Substitutions in a minibinder against a methylated-DNA--cysteine S-methyltransferase

The target is a DNA-binding methylated-DNA--cysteine S-methyltransferase from Chytridiomycota incertae sedis.

Target sequence: MAEYEDFRRKVLAAIRQIPEGKVTTYGHVAKLVGKPKHSRHVGAILRTLTRAEEGDVPWQRVINHRGRVSLRDPRDSVRRQAEILQAEGVEIHQDEWLQWTVSLRRHGWFPEARDIRL

Starting binder: NRRRRIEEQYEDAMEDMRWLAEVEGGDNEEVVEIADAYLEKTYDIVEEYLEENGDDDDDDDEEELEEVLDDLEDEYDDLFFRFLLQILEELAQ

Modelled complex:
């Protein structure tokens, strides 16, 4: 109860600090908040954002470790995420399987926990 | 080997579910029942993947295995999301 709510708060706080034009990964967010083995929870949390949180939290800036835009719920969230990232200046490519990819070398943001405020 | 890699993702998926149930539900009987049902579903998924991919045949290259593991991870992500929603719904009552 309180522990998961605290974890969720920290996840969202870390995500709010991702600079525009940059992205990070679900795994790195989990690492920043002290639960490096629970990256799946970060993804699930982002799928449960309220409408107010969607306007406040830059959820679009979190992608998977392979550089793929992967948040899928509702059905067209992947396309929406890619469009928002493009508007932020993130270079996005679509492969032949219609998967959107971002260069983590070029656009990645991977601070240490001591460099952010939770 | 292939079998071990598939089993490791299963163990990670189970740990994710158990941690959520522990921190949200503790000894709540309904949360325990939901967790048991989803752990069973997690097991069913790994058995399907092991049957189809664990020891089948010939070319055992790393790229093919990575595609299988990506598919399995997607299955677990969707299953975990449904589990989370059901836990939150139960606790909101």
């Amino acid at each position: 109860m309180a522990e998961y709510e605290d974890f969720r708060r920290k996840v969202l706080a870390a995500i709010r600090q991702i600079p525009e034009g940059k992205v990070t990964t679900y795994g790195h967010v989990a690492k920043l908040v002290g639960k490096p083995k629970h990256s799946r929870h970060v993804g699930a949390i982002l799928r449960t954002l309220t409408r107010a949180e969607e306007g406040d939290v830059p959820w679009q800036r979190v992608i998977n470790h392979r550089g793929r835009v992967s948040l899928r719920d509702p059905r067209d969230s992947v396309r929406r995420q890619a469009e928002i990232l493009q508007a932020e200046g993130v270079e996005i490519h679509q492969d032949e399987w219609l998967q959107w990819t971002v260069s983590l070398r070029r656009h990645g943001w991977f601070p240490e926990a001591r460099d952010i405020r939770l | 080997n292939r079998r071990r890699r598939i089993e490791e993702q299963y163990e990670d998926a189970m740990e994710d579910m158990r941690w959520l149930a522990e921190v949200e539900g503790g000894d709540n009987e309904e949360v325990v029942e939901i967790a048991d049902a989803y752990l069973e579903k997690t097991y069913d998924i790994v058995e399907e993947y092991l049957e189809e991919n664990g020891d089948d045949d010939d070319d055992d290259d790393e790229e093919e295995l990575e595609e299988v593991l990506d598919d399995l991870e997607d299955e677990y992500d969707d299953l975990f999301f449904r589990f989370l929603l059901q836990i939150l719904e139960e606790l909101a009552q």

Every structure and outcome here is a computed prediction, and none comes from measurement.

The first trial changes binder valine 23 to tyrosine. In the starting design, the initial template, this first-helix valine rests against target Glu3 and Tyr4 and shares a backbone hydrogen bond with Met1. The variant is predicted to bind more weakly than the template. The tyrosine touches target Met1, Tyr4 and Glu5 and hydrogen-bonds to Glu5, but the backbone bond is gone. Binder Leu20 and Glu24 also lose target Tyr4, and binder Asp78 loses its salt bridge to Arg47. The large ring probably displaces its neighbors.

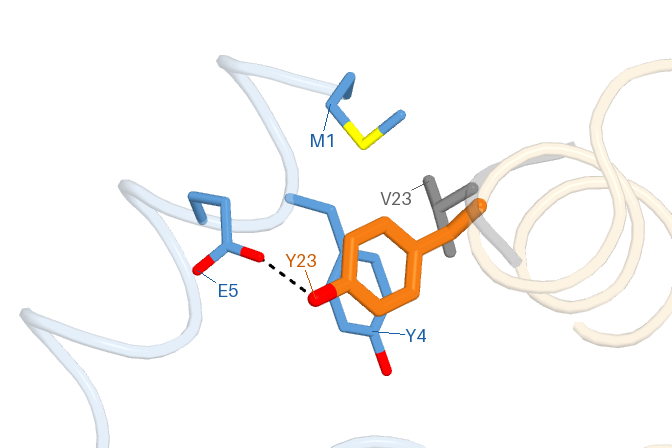
Valine 23 to tyrosine near target Met1, Tyr4 and Glu5, with the old binder overlaid on the new pose, the old side chain gray, the new one orange and target residues blue. Each close-up shows one of several predicted models, with close polar atoms joined by dashes; only those that persist from model to model count as bonds in the text.

Trial 2 changes binder aspartate 16 to leucine and valine 23 to phenylalanine. Asp16, also in the first helix, hydrogen-bonds to target His38 and His41 and forms a salt bridge with Arg40, while Val23 sits by Met1, Glu3 and Tyr4. Predicted binding drops sharply, and the variant cannot be placed reliably on the target. Leucine cannot reproduce the carboxylate's bonds and phenylalanine may crowd its site, but this trial cannot separate the effects.

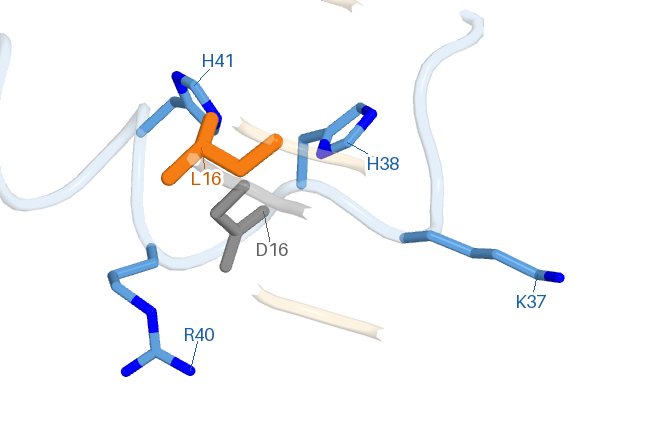
Aspartate 16 to leucine, overlaid on the template's pose, near target Lys37, His38, Arg40 and His41.

Trial 3 changes binder glutamate 73 to arginine. The glutamate, in the third helix, forms a salt bridge with target Arg40. For this variant, the modelled association is favored over the template's. Arg73 hydrogen-bonds to target Ser39, but it also brings a positive charge close to Arg40, so the contacts do not readily explain the gain. Arg73 is carried forward in the new template.

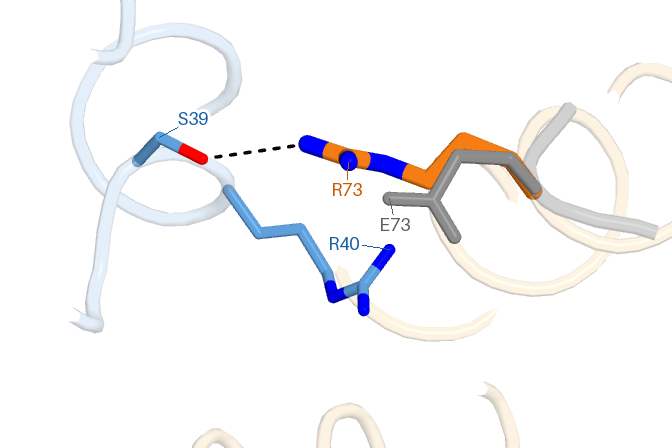
Glutamate 73 to arginine beside target Ser39 and Arg40.

Trial 4 changes binder glutamate 15 to tryptophan and leucine 20 to isoleucine. Glu15 only grazes target His38, and Leu20 lies against Tyr4. Introduce both and the result is a large decline in predicted binding, with no dependable model of the complex. A bulky indole beside Asp16, or a beta-branched side chain against Tyr4, could disturb the fit of the first helix. The template is unchanged.

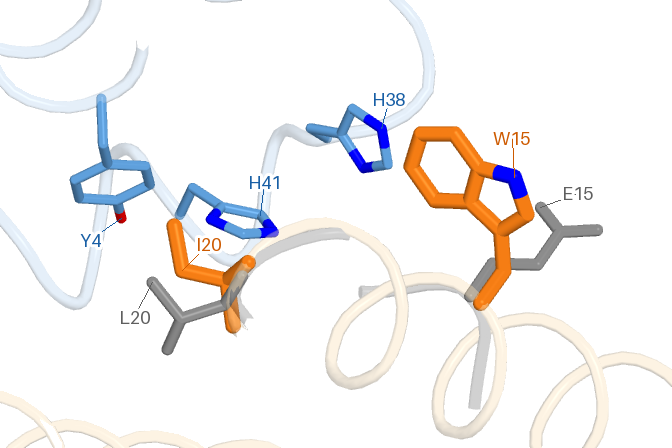
Leucine 20 to isoleucine and glutamate 15 to tryptophan, overlaid on the template's pose, near target Tyr4, His38 and His41.

Trial 5 changes binder glutamate 24, which leans on target Tyr4, to valine. The variant is expected to bind on par with the template. Val24 touches target Met1 and Tyr4, while binder Trp19 loses its contact with Tyr4. The small gain and loss may cancel, and the charge here seems dispensable. The template keeps Glu24.

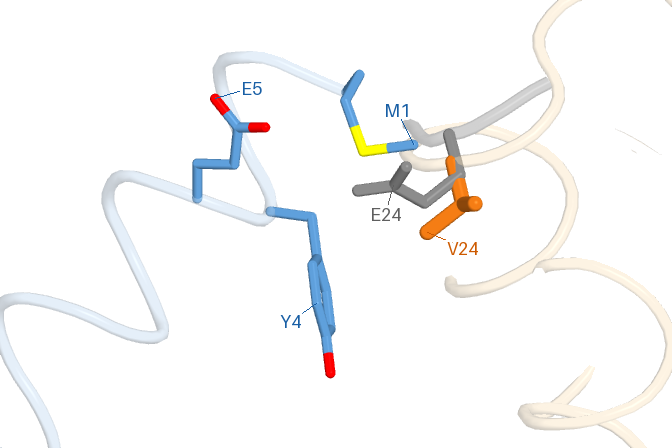
Glutamate 24 to valine near target Met1, Tyr4 and Glu5.

Trial 6 changes binder aspartate 16 to leucine alone, replacing the side chain that bonds to target His38, Arg40 and His41. Computed binding falls steeply, and no trustworthy bound arrangement emerges. This substitution is therefore enough to account for trial 2. Leucine is similar in shape to aspartate, so the likely cause is chemistry: a hydrocarbon offers neither hydrogen-bond acceptors for the histidines nor a countercharge for the arginine. Asp16 stays.

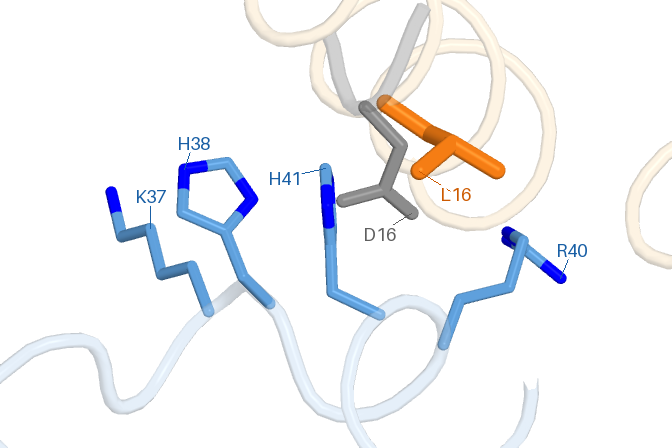
Aspartate 16 to leucine, overlaid on the template's pose, with target Lys37, His38, Arg40 and His41.

Trial 7 changes binder glutamine 9 to glutamate and leucine 84 to tryptophan. Gln9 brushes target Arg40, and Leu84, in the third helix, touches Ala44. The predicted association is favored over the template's. Glu9 remains marginal, whereas Trp84 spreads across target Ala44, Ile45 and Thr48 and hydrogen-bonds to Tyr4. Binder Asp70 gains contact with target Arg66, and binder Arg73 moves away from Ser39 and Arg40. The indole plausibly covers a largely nonpolar patch that leucine only partly reaches, although an added negative charge near Arg40 could also help. Both substitutions enter the template.

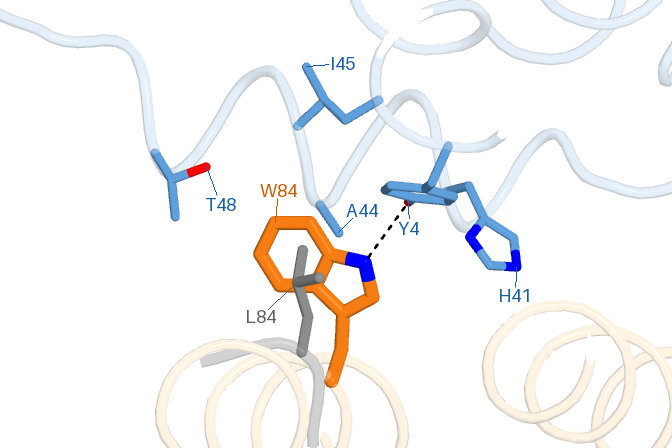
Leucine 84 to tryptophan among target Tyr4, His41, Ala44, Ile45 and Thr48.

Trial 8 changes binder alanine 37 to glutamate and aspartate 74 to glutamate. Ala37, in the second helix, has no lasting contact with the target, and Asp74 rests against target Arg72. Introducing the pair brings no real shift in predicted binding. Neither glutamate engages the target consistently, which suggests that the Arg72 contact contributes little. Neither substitution is kept.

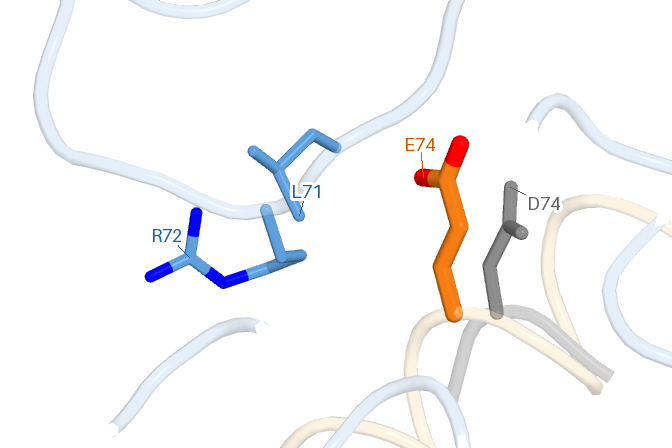
Aspartate 74 to glutamate near target Leu71 and Arg72.

Trial 9 changes binder tryptophan 84 to arginine. The tryptophan covers target Ala44, Ile45 and Thr48 and hydrogen-bonds to Tyr4. The variant is predicted to bind far more weakly than the template. Arg84 hydrogen-bonds to target Thr48, but it gives up the ring's packing and approaches the like charge of target Arg8. Binder Phe81 also loses Ala44. Taken with the leucine and tryptophan results, this suggests that the site prefers broad nonpolar cover to a long cation. Trp84 stays.

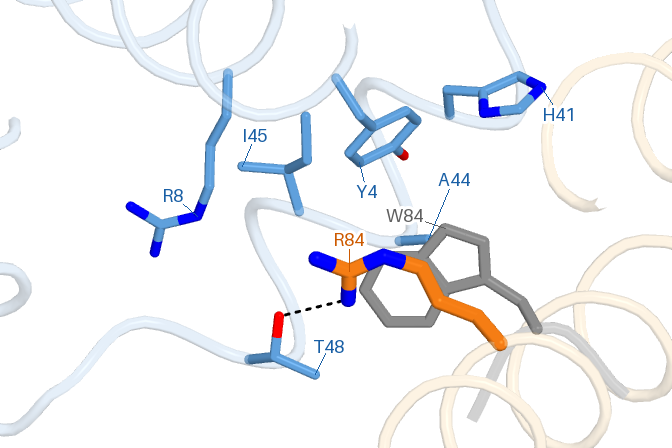
Tryptophan 84 to arginine among target Tyr4, Arg8, His41, Ala44, Ile45 and Thr48.

Trial 10 changes binder aspartate 12 to glutamate and phenylalanine 81 to tyrosine. Asp12 is at the fringe of target Arg40, and Phe81 lies across Ala44, Arg47 and Thr48. Modelled binding stays put. Both new residues keep the old contacts, so the ring at 81 probably does the work, with room for a hydroxyl but no evident use for it. The template stands.

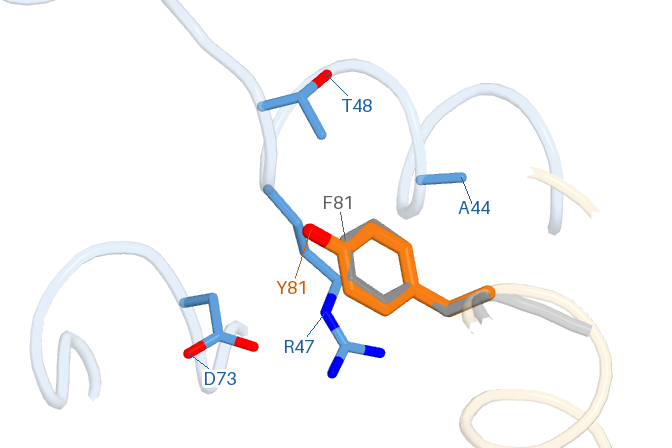
Phenylalanine 81 to tyrosine near target Ala44, Arg47, Thr48 and Asp73.

Trial 11 changes binder alanine 13 to asparagine and glutamate 24 to leucine. Ala13 just reaches target Arg40, and Glu24 now touches both Met1 and Tyr4. The computed association is disfavored relative to the template's. Contacts at both positions are preserved, but binder Asp16 no longer lies snugly against target Arg40. Asn13, a helical turn from Asp16, may be the disturbance, although the tolerance of valine at 24 does not clear leucine. Both are dropped.

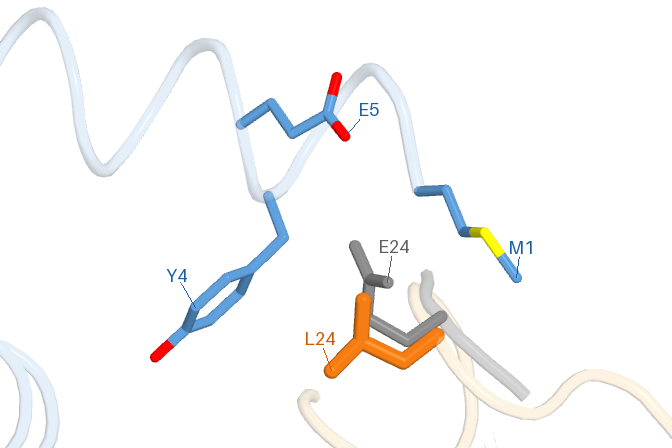
Glutamate 24 to leucine near target Met1, Tyr4 and Glu5.

Trial 12 changes binder aspartate 78 to methionine and phenylalanine 80 to aspartate. Asp78 forms a salt bridge with target Arg47, and Phe80 sits against Arg40 and His41. Introduce these and predicted binding declines heavily, leaving the binder's placement uncertain. The pair removes both an ion pair and an aromatic face beside the target residues that hold Asp16, and either loss could be responsible. The template is retained.

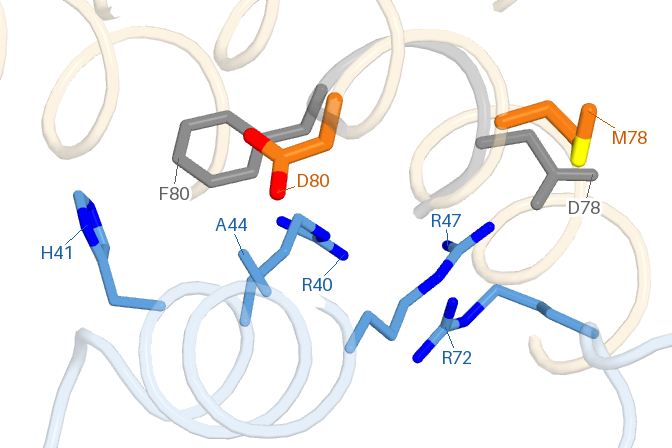
Phenylalanine 80 to aspartate and aspartate 78 to methionine, overlaid on the template's pose, near target Arg40, His41, Ala44, Arg47 and Arg72.

Trial 13 changes binder glutamate 63 to glutamine and glutamate 67 to asparagine. Glu63 makes no regular contact with the target, and Glu67 skims target Arg66 and Trp97. The variant is expected to show weaker binding than the template. Gln63 lightly touches Arg66 and Asn67 falls out of contact, changes too minor to explain much. Removing negative charge near an arginine-rich loop may weaken longer-range attraction, and asparagine also suits a helix poorly. Both glutamates stay.

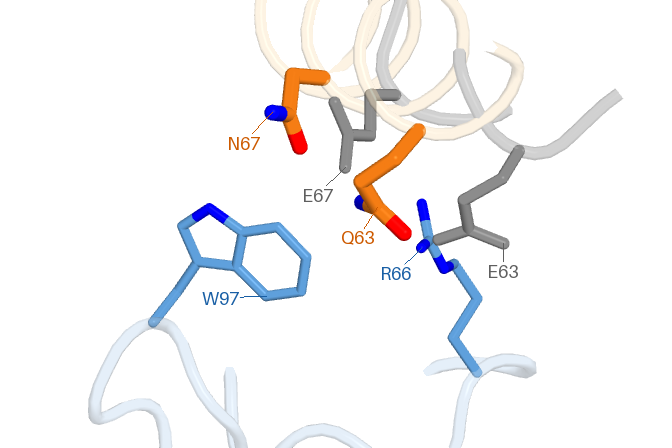
Glutamate 67 to asparagine and glutamate 63 to glutamine near target Arg66 and Trp97.

Trial 14 changes binder glutamate 15 to arginine and aspartate 16 to leucine. Glu15 is at the edge of target His38, and Asp16 bonds to His38, Arg40 and His41. Predicted binding goes down sharply, with no credible docked structure. Leu16 alone does the same in trial 6, so this shows only that Arg15 does not rescue it. Neither is carried forward.

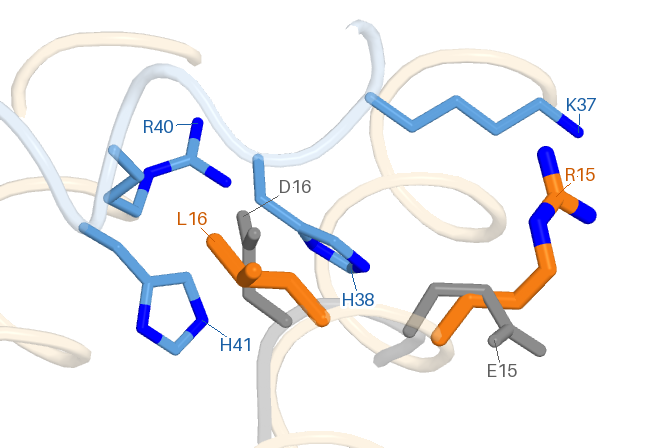
Aspartate 16 to leucine and glutamate 15 to arginine, overlaid on the template's pose, near target Lys37, His38, Arg40 and His41.

Trial 15 changes binder arginine 73 to isoleucine and tyrosine 76 to phenylalanine. Arg73 now lies against target His65, and Tyr76 grazes Arg40. The modelled association is on par with the template's. Both new residues make only glancing contact with Arg40, and binder Glu24 loses target Met1. Arginine thus seems inessential at 73. The gain in trial 3 may owe more to removing glutamate, though the second substitution and the changed template leave that uncertain. Arg73 and Tyr76 remain.

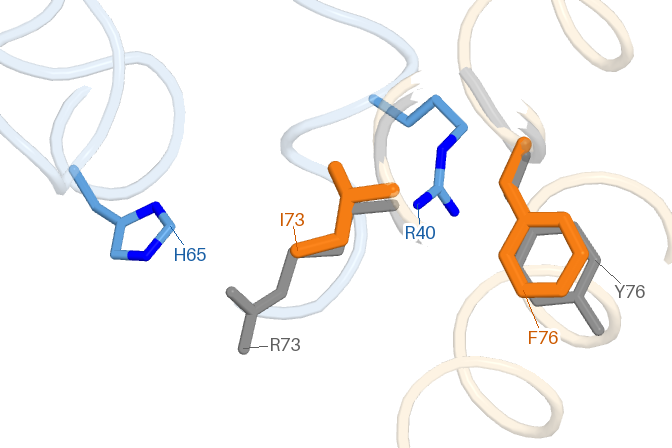
Arginine 73 to isoleucine and tyrosine 76 to phenylalanine near target Arg40 and His65.

Trial 16 changes binder tryptophan 19 to glycine. This first-helix indole nestles among target Tyr4, Phe7, Lys35, His38 and His41. Introducing glycine gives a large decline in predicted binding, and the complex cannot be modelled with confidence. The likely reason is that glycine leaves this aromatic-rich pocket empty, and it may also loosen the helix that presents Asp16. Trp19 stays.

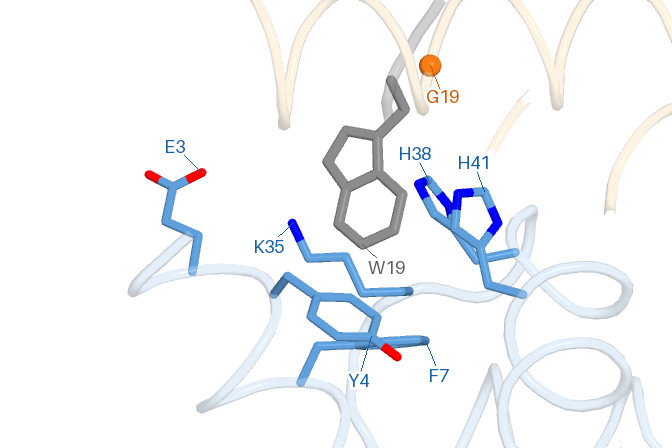
Tryptophan 19 to glycine, overlaid on the template's pose, among target Glu3, Tyr4, Phe7, Lys35, His38 and His41.

The best design overall is the template from trial 7, carrying glutamine 9 to glutamate, glutamate 73 to arginine and leucine 84 to tryptophan. It is predicted to bind far better than the starting binder, and its interface is modelled with confidence.

Final binder: NRRRRIEEEYEDAMEDMRWLAEVEGGDNEEVVEIADAYLEKTYDIVEEYLEENGDDDDDDDEEELEEVLDDLRDEYDDLFFRFWLQILEELAQ

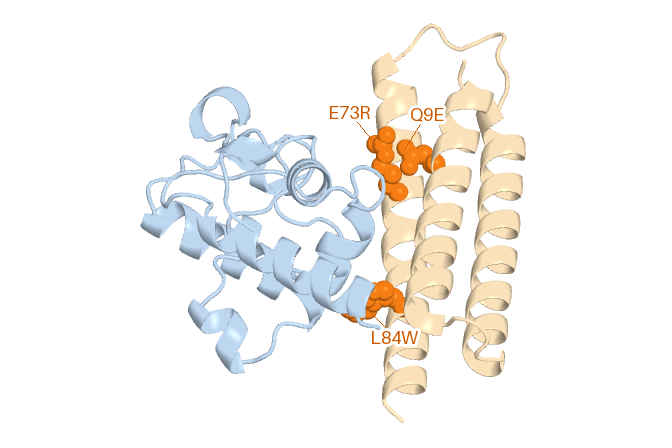
The whole final complex, with the target pale blue, the binder pale orange and the side chains that differ from the start as orange spheres.

The predictions favor a binder that meets this target's basic surface with carboxylates and covers its nonpolar patches with large rings. The best-supported binder residues are Asp16, bonded to target His38, Arg40 and His41; Trp19, in the pocket by target Tyr4 and Phe7; and Trp84, over target Ala44, Ile45 and Thr48. Position 23 does better with compact valine than with tyrosine, and position 81 appears to accept phenylalanine or tyrosine. Binder Asp78 and Phe80 are worth keeping, though tested only together. Binder Asp70 and Asp77, both untested, add salt bridges to target arginines.

Position 24 tolerates valine, and position 73 does better with arginine than glutamate while appearing to accept isoleucine, so not every acid helps. The predictions argue against a hydrophobic replacement for Asp16, emptying the Trp19 pocket, placing a positive charge at 84 near target Arg8, and neutralizing Glu63 and Glu67 together.